Researcher: The target is a protein serine/threonine phosphatase from Herpetosiphonaceae, possibly just one domain of it.

Target sequence: MRLNWSAQTRSKYGQSVSGDGYAVIESQNSILIAVIDGLGGGAEAAKPTKLALEELHQHATRPLKELIERCHKALHGTRGAVIGLLRLEFDHLRASYIGVGNIGIHVISDRVIKPISKNGILGHNQLPSLLEMTYTFNLGDIFVLYSDGISTRMITDSALHHAIENPEALAISLMERYGKTTDDVTILIAQTQ

The starting minibinder, 83 residues long: MTENMTVEEKILFLYDLLDRVEGGENETAMARMKANGITLEDMKARSEEIVRLYQKSQETGDDSYLKQIKKLFADLVKKVLGQ

Backbone model:
Amino acid sequence: MRLNWSAQTRSKYGQSVSGDGYAVIESQNSILIAVIDGLGGGAEAAKPTKLALEELHQHATRPLKELIERCHKALHGTRGAVIGLLRLEFDHLRASYIGVGNIGIHVISDRVIKPISKNGILGHNQLPSLLEMTYTFNLGDIFVLYSDGISTRMITDSALHHAIENPEALAISLMERYGKTTDDVTILIAQTQ
Amino acid sequence: MTENMTVEEKILFLYDLLDRVEGGENETAMARMKANGITLEDMKARSEEIVRLYQKSQETGDDSYLKQIKKLFADLVKKVLGQ
């Protein structure tokens, strides 16, 4: 197993359906990881998220820029979505990231891995220029992706400084402490091994 | 001031400028690019070079890459925006 991971997601108060989603898709030499935040609320927000996830599952090994272009096209006519899209390649220990919008990414590593995201919304107008950033990672590095329903204070939590024994328990705890009730909330924690 | 921008802010600035030029939203920049012989492809390549240098700076800890970024950014902004 190359990844020890968990994701937790929760709809905002008063909604039975979350507009957020995530994917962890294993291929022979890589793992594709995504967090998606569909715009709007309830079913309107869930629709673009579902469409984007379908594209990612169907085309998981395609270049990241192509995946984003496919999602953008598929989301035309919807309320749109924002995405954080990460690929981990284990042959060369390479992490590649494209962010469109405000999905957060935080990496705990001895290396400097601080991808930046460009503003934008998939499905709206022209697709913005895509900023793909590529890094070398170490085995044991921890990648945290989260929607804006998580307080950014989360990244200073001391629990993220320890070896992750149980990603599920950690994700639940961070959700409880930092998740806003006024938003759909998603946190994905992945430790490479 | 652009002199006080972090490298990350410089990168985001260039990618936003790319979008405006590609979308036809900045006619003055397009005219300057034409006058200076800079195509949209050249501008994309220069922006990608700045990203690559930033990644090397992070990987190596070598501040010489930051100096190269500063010069490339200033040159590109001058040629595209006239400062």

Where do they meet?

Modeller: Binder helix 1 lies against target loops carrying I116, K118, S129 and L131, while helix 3 reaches the strand around target M133 and T134. All structures and binding effects here are computed rather than measured.

Researcher: Does I11S/E22L/Q55W/Q58L disrupt the binder's association with the target?

Modeller: Yes, predicted association is severely disrupted, and no reliable pose emerges. Binder I11 rests on target I116 and L131, Q55 hydrogen-bonds to the T134 backbone, and Q58 touches V112. Serine may cover too little and tryptophan may crowd the strand, but their effects cannot be separated.

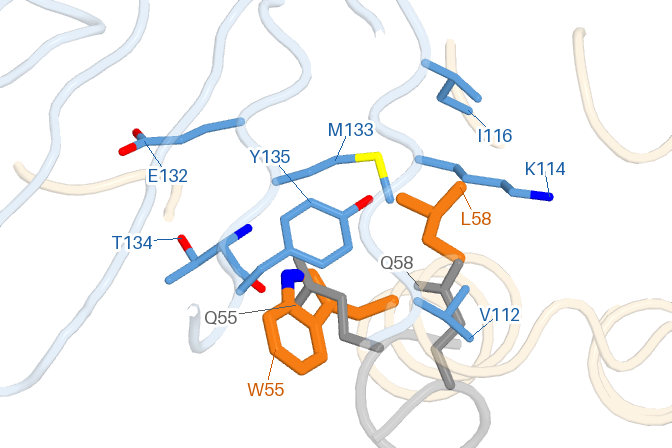
Q58L and Q55W overlaid on the earlier pose near target V112, M133 and T134, with old side chains gray, new ones orange and target residues blue. In every panel, a dashed line is a polar contact in that particular model; the text goes by what most predictions agree on, which may be fewer bonds.

Researcher: Does E59I, in helix 3, tighten or loosen the modelled complex?

Modeller: It loosens the modelled complex. Glutamate only grazes target T136, isoleucine finds no lasting partner, and binder Y15 loses contact with target S129.

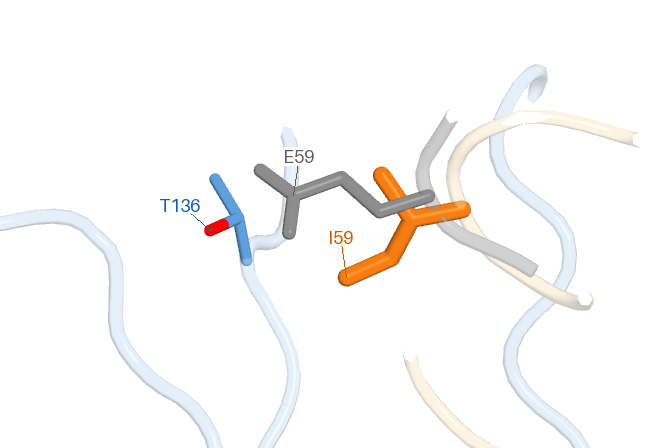
E59I beside target T136.

Researcher: Would ordering L12F/Y15F/Y54E give me a better binder?

Modeller: No, a much worse one is predicted, with no dependable placement. Binder L12 and Y15 sit against the target loops, and Y54 against target M133. Extra bulk at 12 or a charge beside that methionine could be responsible.

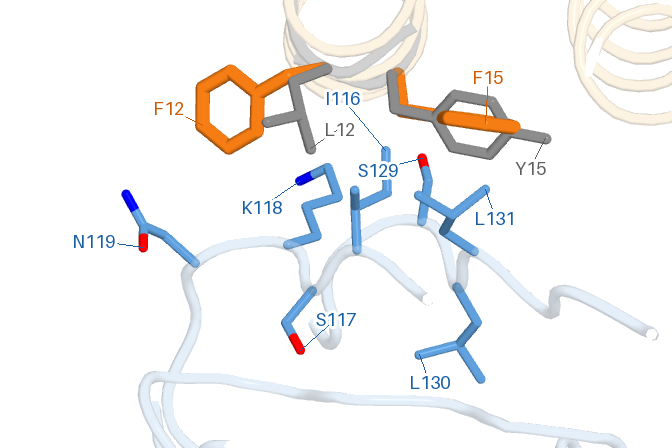
Y15F and L12F overlaid on the earlier pose near target I116, K118 and L131.

Researcher: Does L12Q/D16N/E48A/V51I reduce how well the binder holds on?

Modeller: Yes, the predicted hold is greatly reduced and the pose uncertain. Binder L12 meets target I116 and K118, where polar glutamine may be a poor substitute. Binder V51 meets target L131, so its enlargement could also matter.

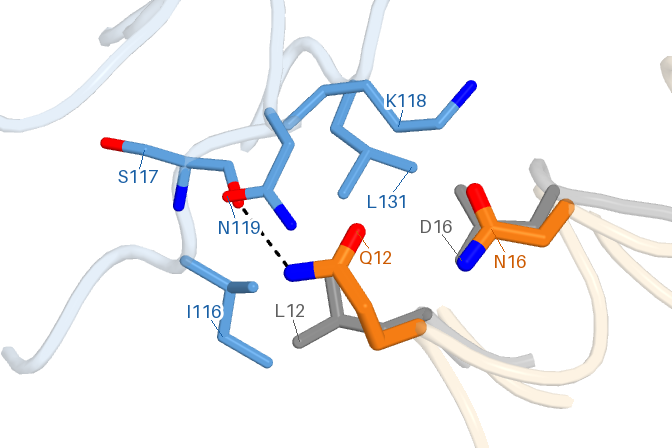
L12Q and D16N near target I116, K118 and N119.

Researcher: How would V7I/I11M/M43L/A45Q change the interaction?

Modeller: It is expected to weaken it greatly, leaving no convincing pose. Of these binder positions, only I11 consistently touches the target, so flexible methionine there is a suspect, though unproven.

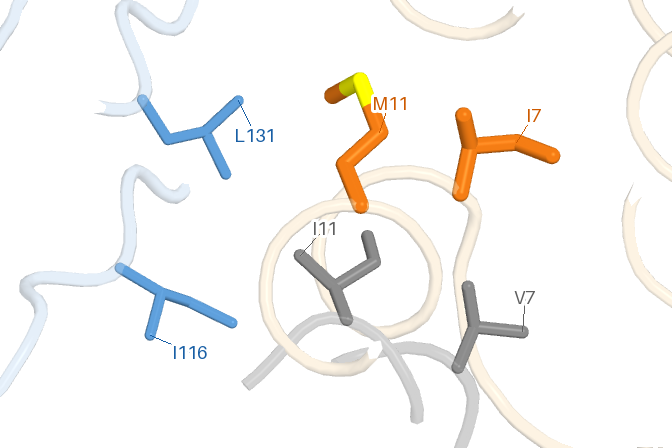
I11M and V7I near target I116 and L131.

Researcher: Tell me whether Y15F alone gains or loses affinity.

Modeller: It loses predicted affinity. The tyrosine lies against target K118, S129 and L131, and with phenylalanine the binder cannot be placed reliably. Only the hydroxyl is removed, but no hydrogen bond explains its value here.

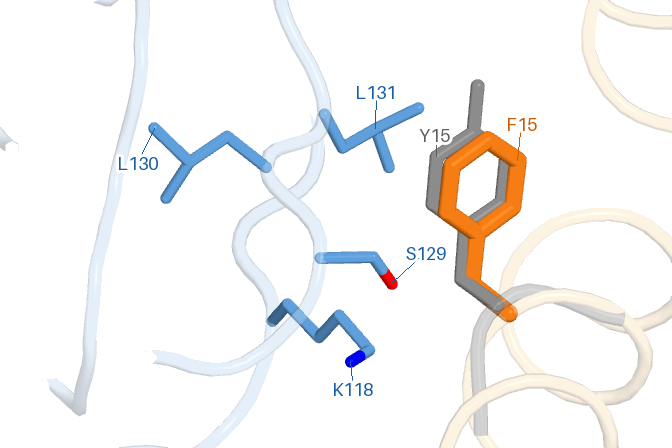
Y15F near target K118, S129 and L131.

Researcher: Does Q55N, in helix 3, disrupt association?

Modeller: No, predicted association is promoted, making this the best design so far. Glutamine hydrogen-bonds to the target backbone at T134, whereas asparagine reaches it at both E132 and T134. The shorter amide may seat the helix better along the strand: binder Y54 gains a hydrogen bond to target Y135, and binder E59 one to T134. Packing is lost between binder I11 and target I116, and between binder Q58 and target V112.

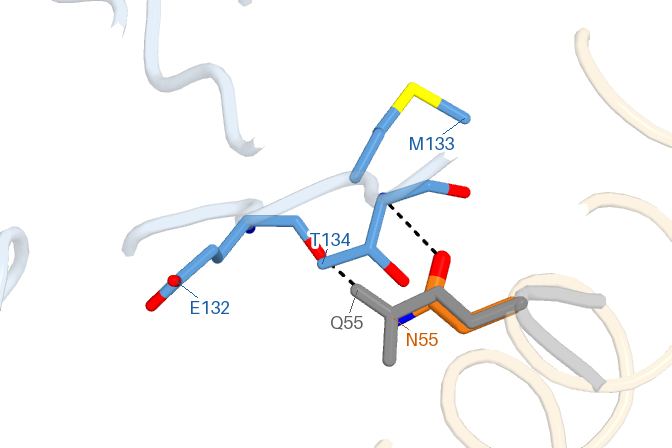
Q55N near target E132, M133 and T134, with the old binder overlaid on the new pose.

Researcher: With N55 carried forward, does L12M tighten or loosen the complex?

Modeller: It loosens the modelled complex. Methionine touches target I116 and K118 just as leucine does, so the contacts do not explain the loss.

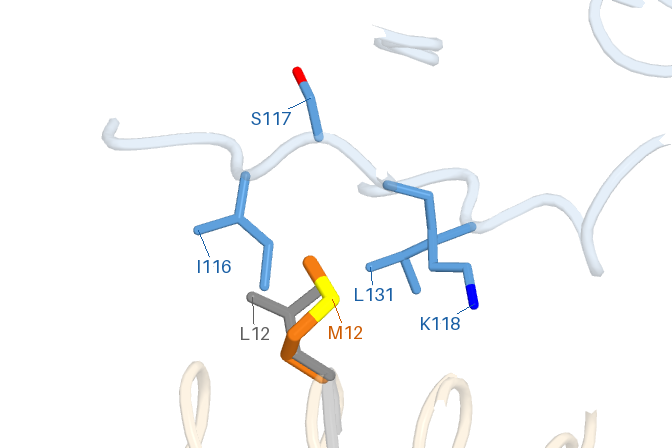
L12M near target I116 and K118.

Researcher: Would I11M/D19S/N55D give me a better binder?

Modeller: No, the prediction is far worse, with no trustworthy pose. Binder D19 forms a salt bridge with target K118 and hydrogen-bonds to S129, and serine lacks its charge. Aspartate at 55 cannot donate hydrogen bonds as asparagine does. Both polar attachments may suffer.

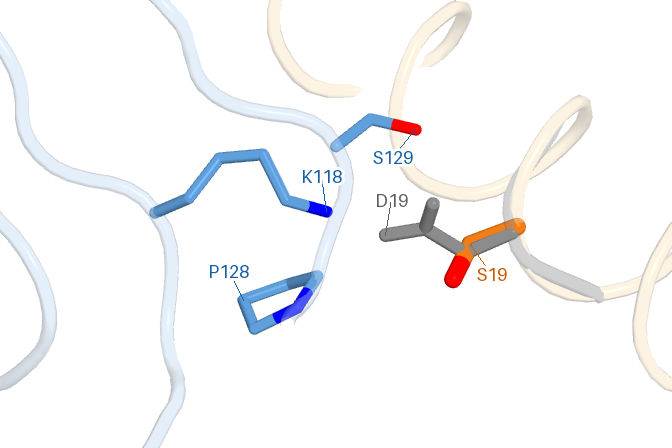
D19S overlaid on the earlier pose near target K118, P128 and S129.

Researcher: Does D19Y/E22Y/Y54V/E59Q reduce the hold?

Modeller: Yes, the computed hold drops sharply and the placement is unresolved. This step removes the charges pairing binder D19 with target K118 and binder E59 with target R94, plus the ring against target M133 and Y135. Any of these could contribute.

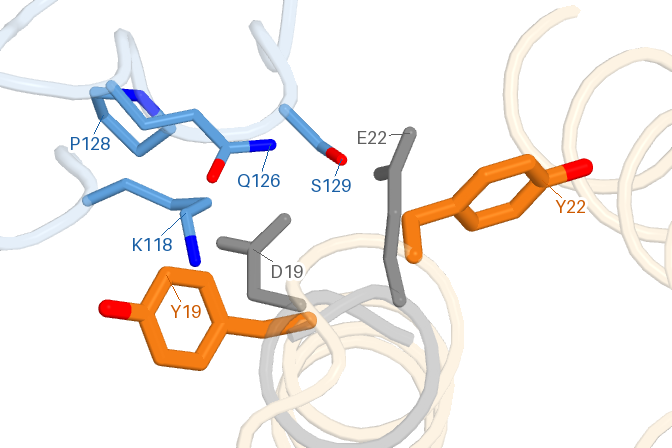
D19Y and E22Y overlaid on the earlier pose near target K118, Q126 and S129.

Researcher: How would Y15F/E59I/K70E change the interaction?

Modeller: It is predicted to strengthen it, and all three replacements are kept. Binder F15 retains target K118, S129 and L131 but loses L130. Binder I59 still lies against target T134 and bonds to T136 through its own backbone, but gives up the R94 salt bridge. Binder E70, in helix 4, has no lasting contact.

These contacts do not explain the gain. Y15F and E59I each hurt the starting design, so N55, the charge reversal at 70 or the combination may alter their effect.

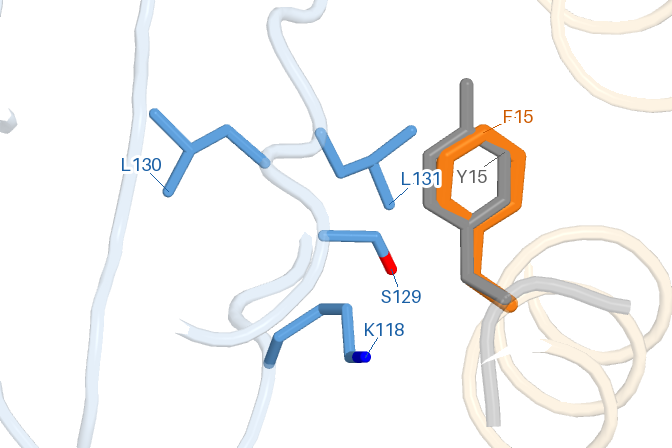
Y15F beside target K118, S129, L130 and L131.

Researcher: Tell me whether E8K, in helix 1, gains or loses affinity.

Modeller: It loses a great deal of predicted affinity. Glutamate rests against target I116. With lysine the binder adopts a different pose, forming salt bridges to target D37 and D148 and a hydrogen bond to N102. New salt bridges apparently do not compensate for leaving the earlier arrangement.

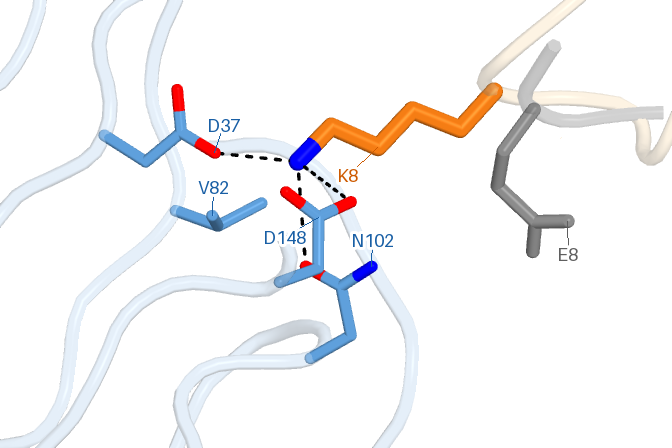
E8K near target D37, N102 and D148, with the old binder overlaid on the new pose.

Researcher: Does T2F/I11L/T28K/K56E disrupt association?

Modeller: No, modelled association improves, and this becomes the best design so far. Only position 11 consistently touches the target, at L131 both before and after. Binder F15 gains packing with target L130 and a backbone hydrogen bond to S129, which binder D19 now also nestles against. Leucine may settle helix 1 better, but this step does not isolate it.

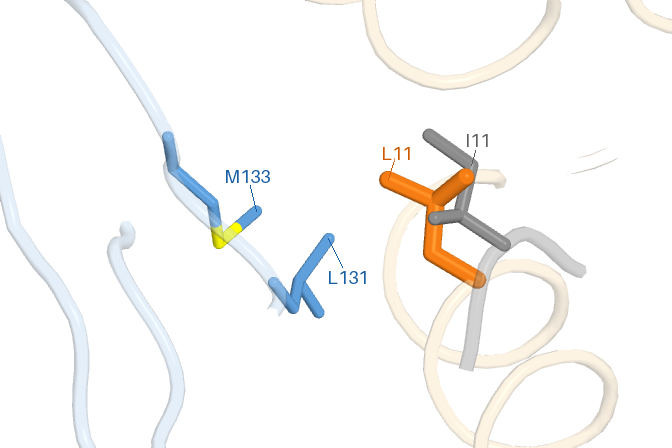
I11L near target L131 and M133.

Researcher: Does D16E/Y54M/I59M tighten or loosen the complex?

Modeller: It loosens the modelled complex. Binder M54 only brushes target M133 and loses tyrosine's packing and hydrogen bond with Y135, while binder L11 leaves target L131. Those losses may outweigh the contacts binder M59 adds with target Y135 and T136. Position 16 stays peripheral.

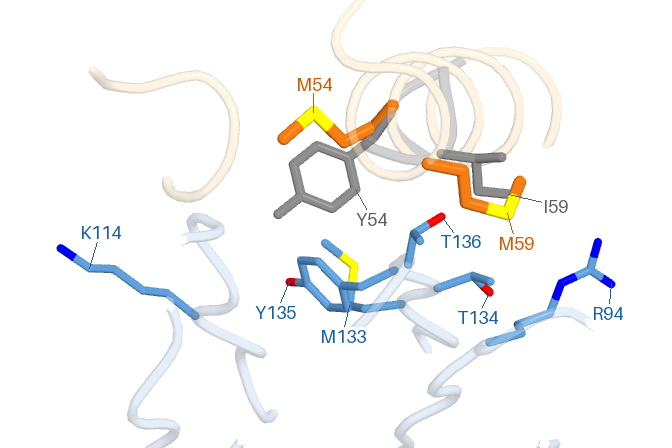
I59M and Y54M near target R94, M133 and Y135.

Researcher: Would ordering L12V/D19E/Y54L give me a better binder?

Modeller: No, a far worse one is expected. The smaller binder V12 no longer reaches target K118. The longer E19 keeps the salt bridge but loses packing with target P128 and S129, and the bond to the S129 side chain. Binder L54 loses target Y135. Preserving charge or hydrophobicity seems insufficient when shape changes.

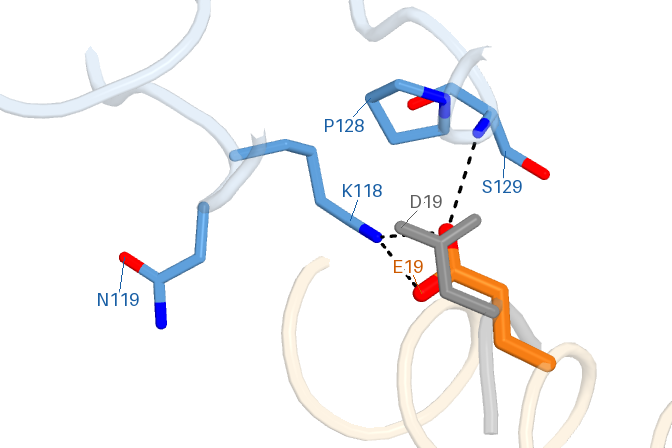
D19E near target K118, P128 and S129.

Researcher: Does D19E/E22R/N55I reduce the hold?

Modeller: Yes, the predicted hold is much reduced, with no clear pose. Isoleucine's side chain cannot reproduce the hydrogen bonds from binder N55 to the target backbone. Lengthening binder D19 or reversing the charge of the peripheral E22 may add to the loss.

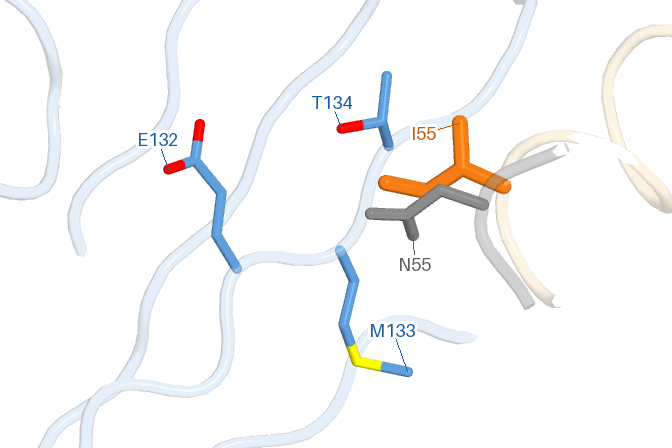
N55I overlaid on the earlier pose near target E132, M133 and T134.

Researcher: How would Q58P change the interaction?

Modeller: It would greatly weaken the modelled interaction. Glutamine lies against target Y135, while proline has no lasting contact. Binder I59 shifts partners, and binder E48 loses its salt bridge to target K65. Proline lacks the backbone hydrogen that helices use, so it may distort helix 3.

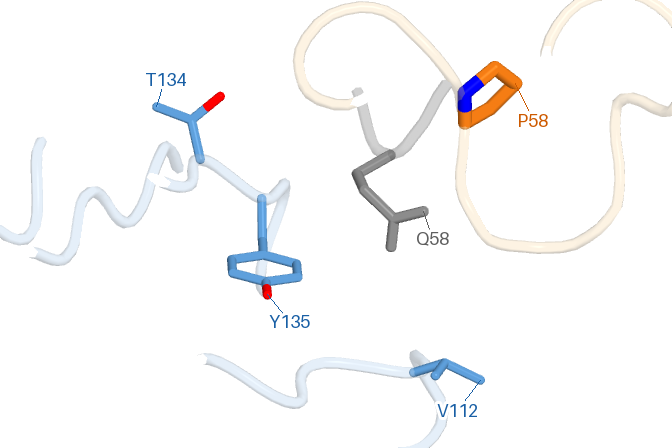
Q58P near target V112, T134 and Y135.

Researcher: Tell me whether I59M alone gains or loses affinity.

Modeller: It loses predicted affinity. Methionine keeps target T134 and adds Y135 and a backbone hydrogen bond to T136, but loses R94. Branched isoleucine may fit this design better despite having fewer partners.

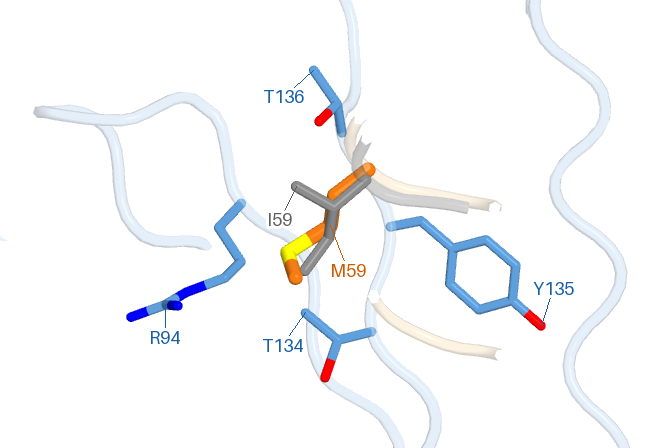
I59M near target R94, T134, Y135 and T136.

Researcher: Which design is best overall?

Modeller: The one carrying T2F/I11L/Y15F/T28K/Q55N/K56E/E59I/K70E. It is predicted to bind far better than the start, with a confidently modelled interface.

Final sequence: MFENMTVEEKLLFLFDLLDRVEGGENEKAMARMKANGITLEDMKARSEEIVRLYNESQITGDDSYLKQIEKLFADLVKKVLGQ

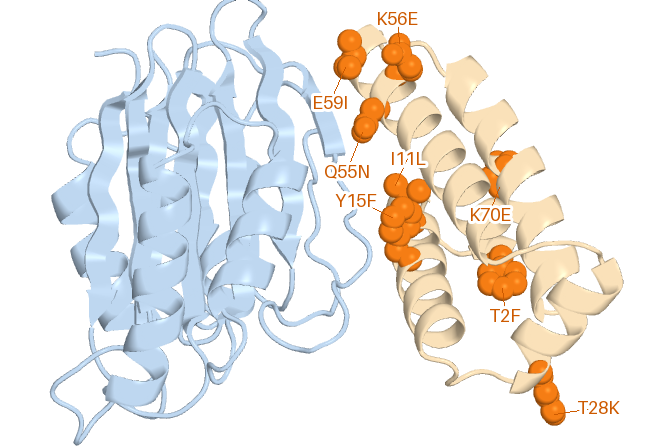
The whole final complex, with the target pale blue, the binder pale orange and side chains that differ from the start as orange spheres.

Researcher: What does this target want from a binder?

Modeller: On helix 1, the predictions favor nonpolar L11, L12 and F15 over the target patch formed by I116, K118 and L131. Beside them they favor a short acid, D19, pairing with target K118 and hydrogen-bonding to S129, although D19 is only ever replaced alongside other residues.

On helix 3, they favor a short amide, N55, bonding to the target backbone at E132 and T134. This is the only replacement that improves predicted binding on its own. Binder Y54 supplies a ring and hydroxyl for target M133 and Y135, and every combination that removes it fares worse. Binder E48, V51, Q58 and I59 add contacts with target K65, L131, Y135 and R94, respectively.

The predictions argue against lysine at binder position 8, proline at 58, methionine at 12 or 59, and combinations that disturb D19, Y54 or N55. They favor F15 and I59 only in the company of other replacements, so neither should be assumed to help alone.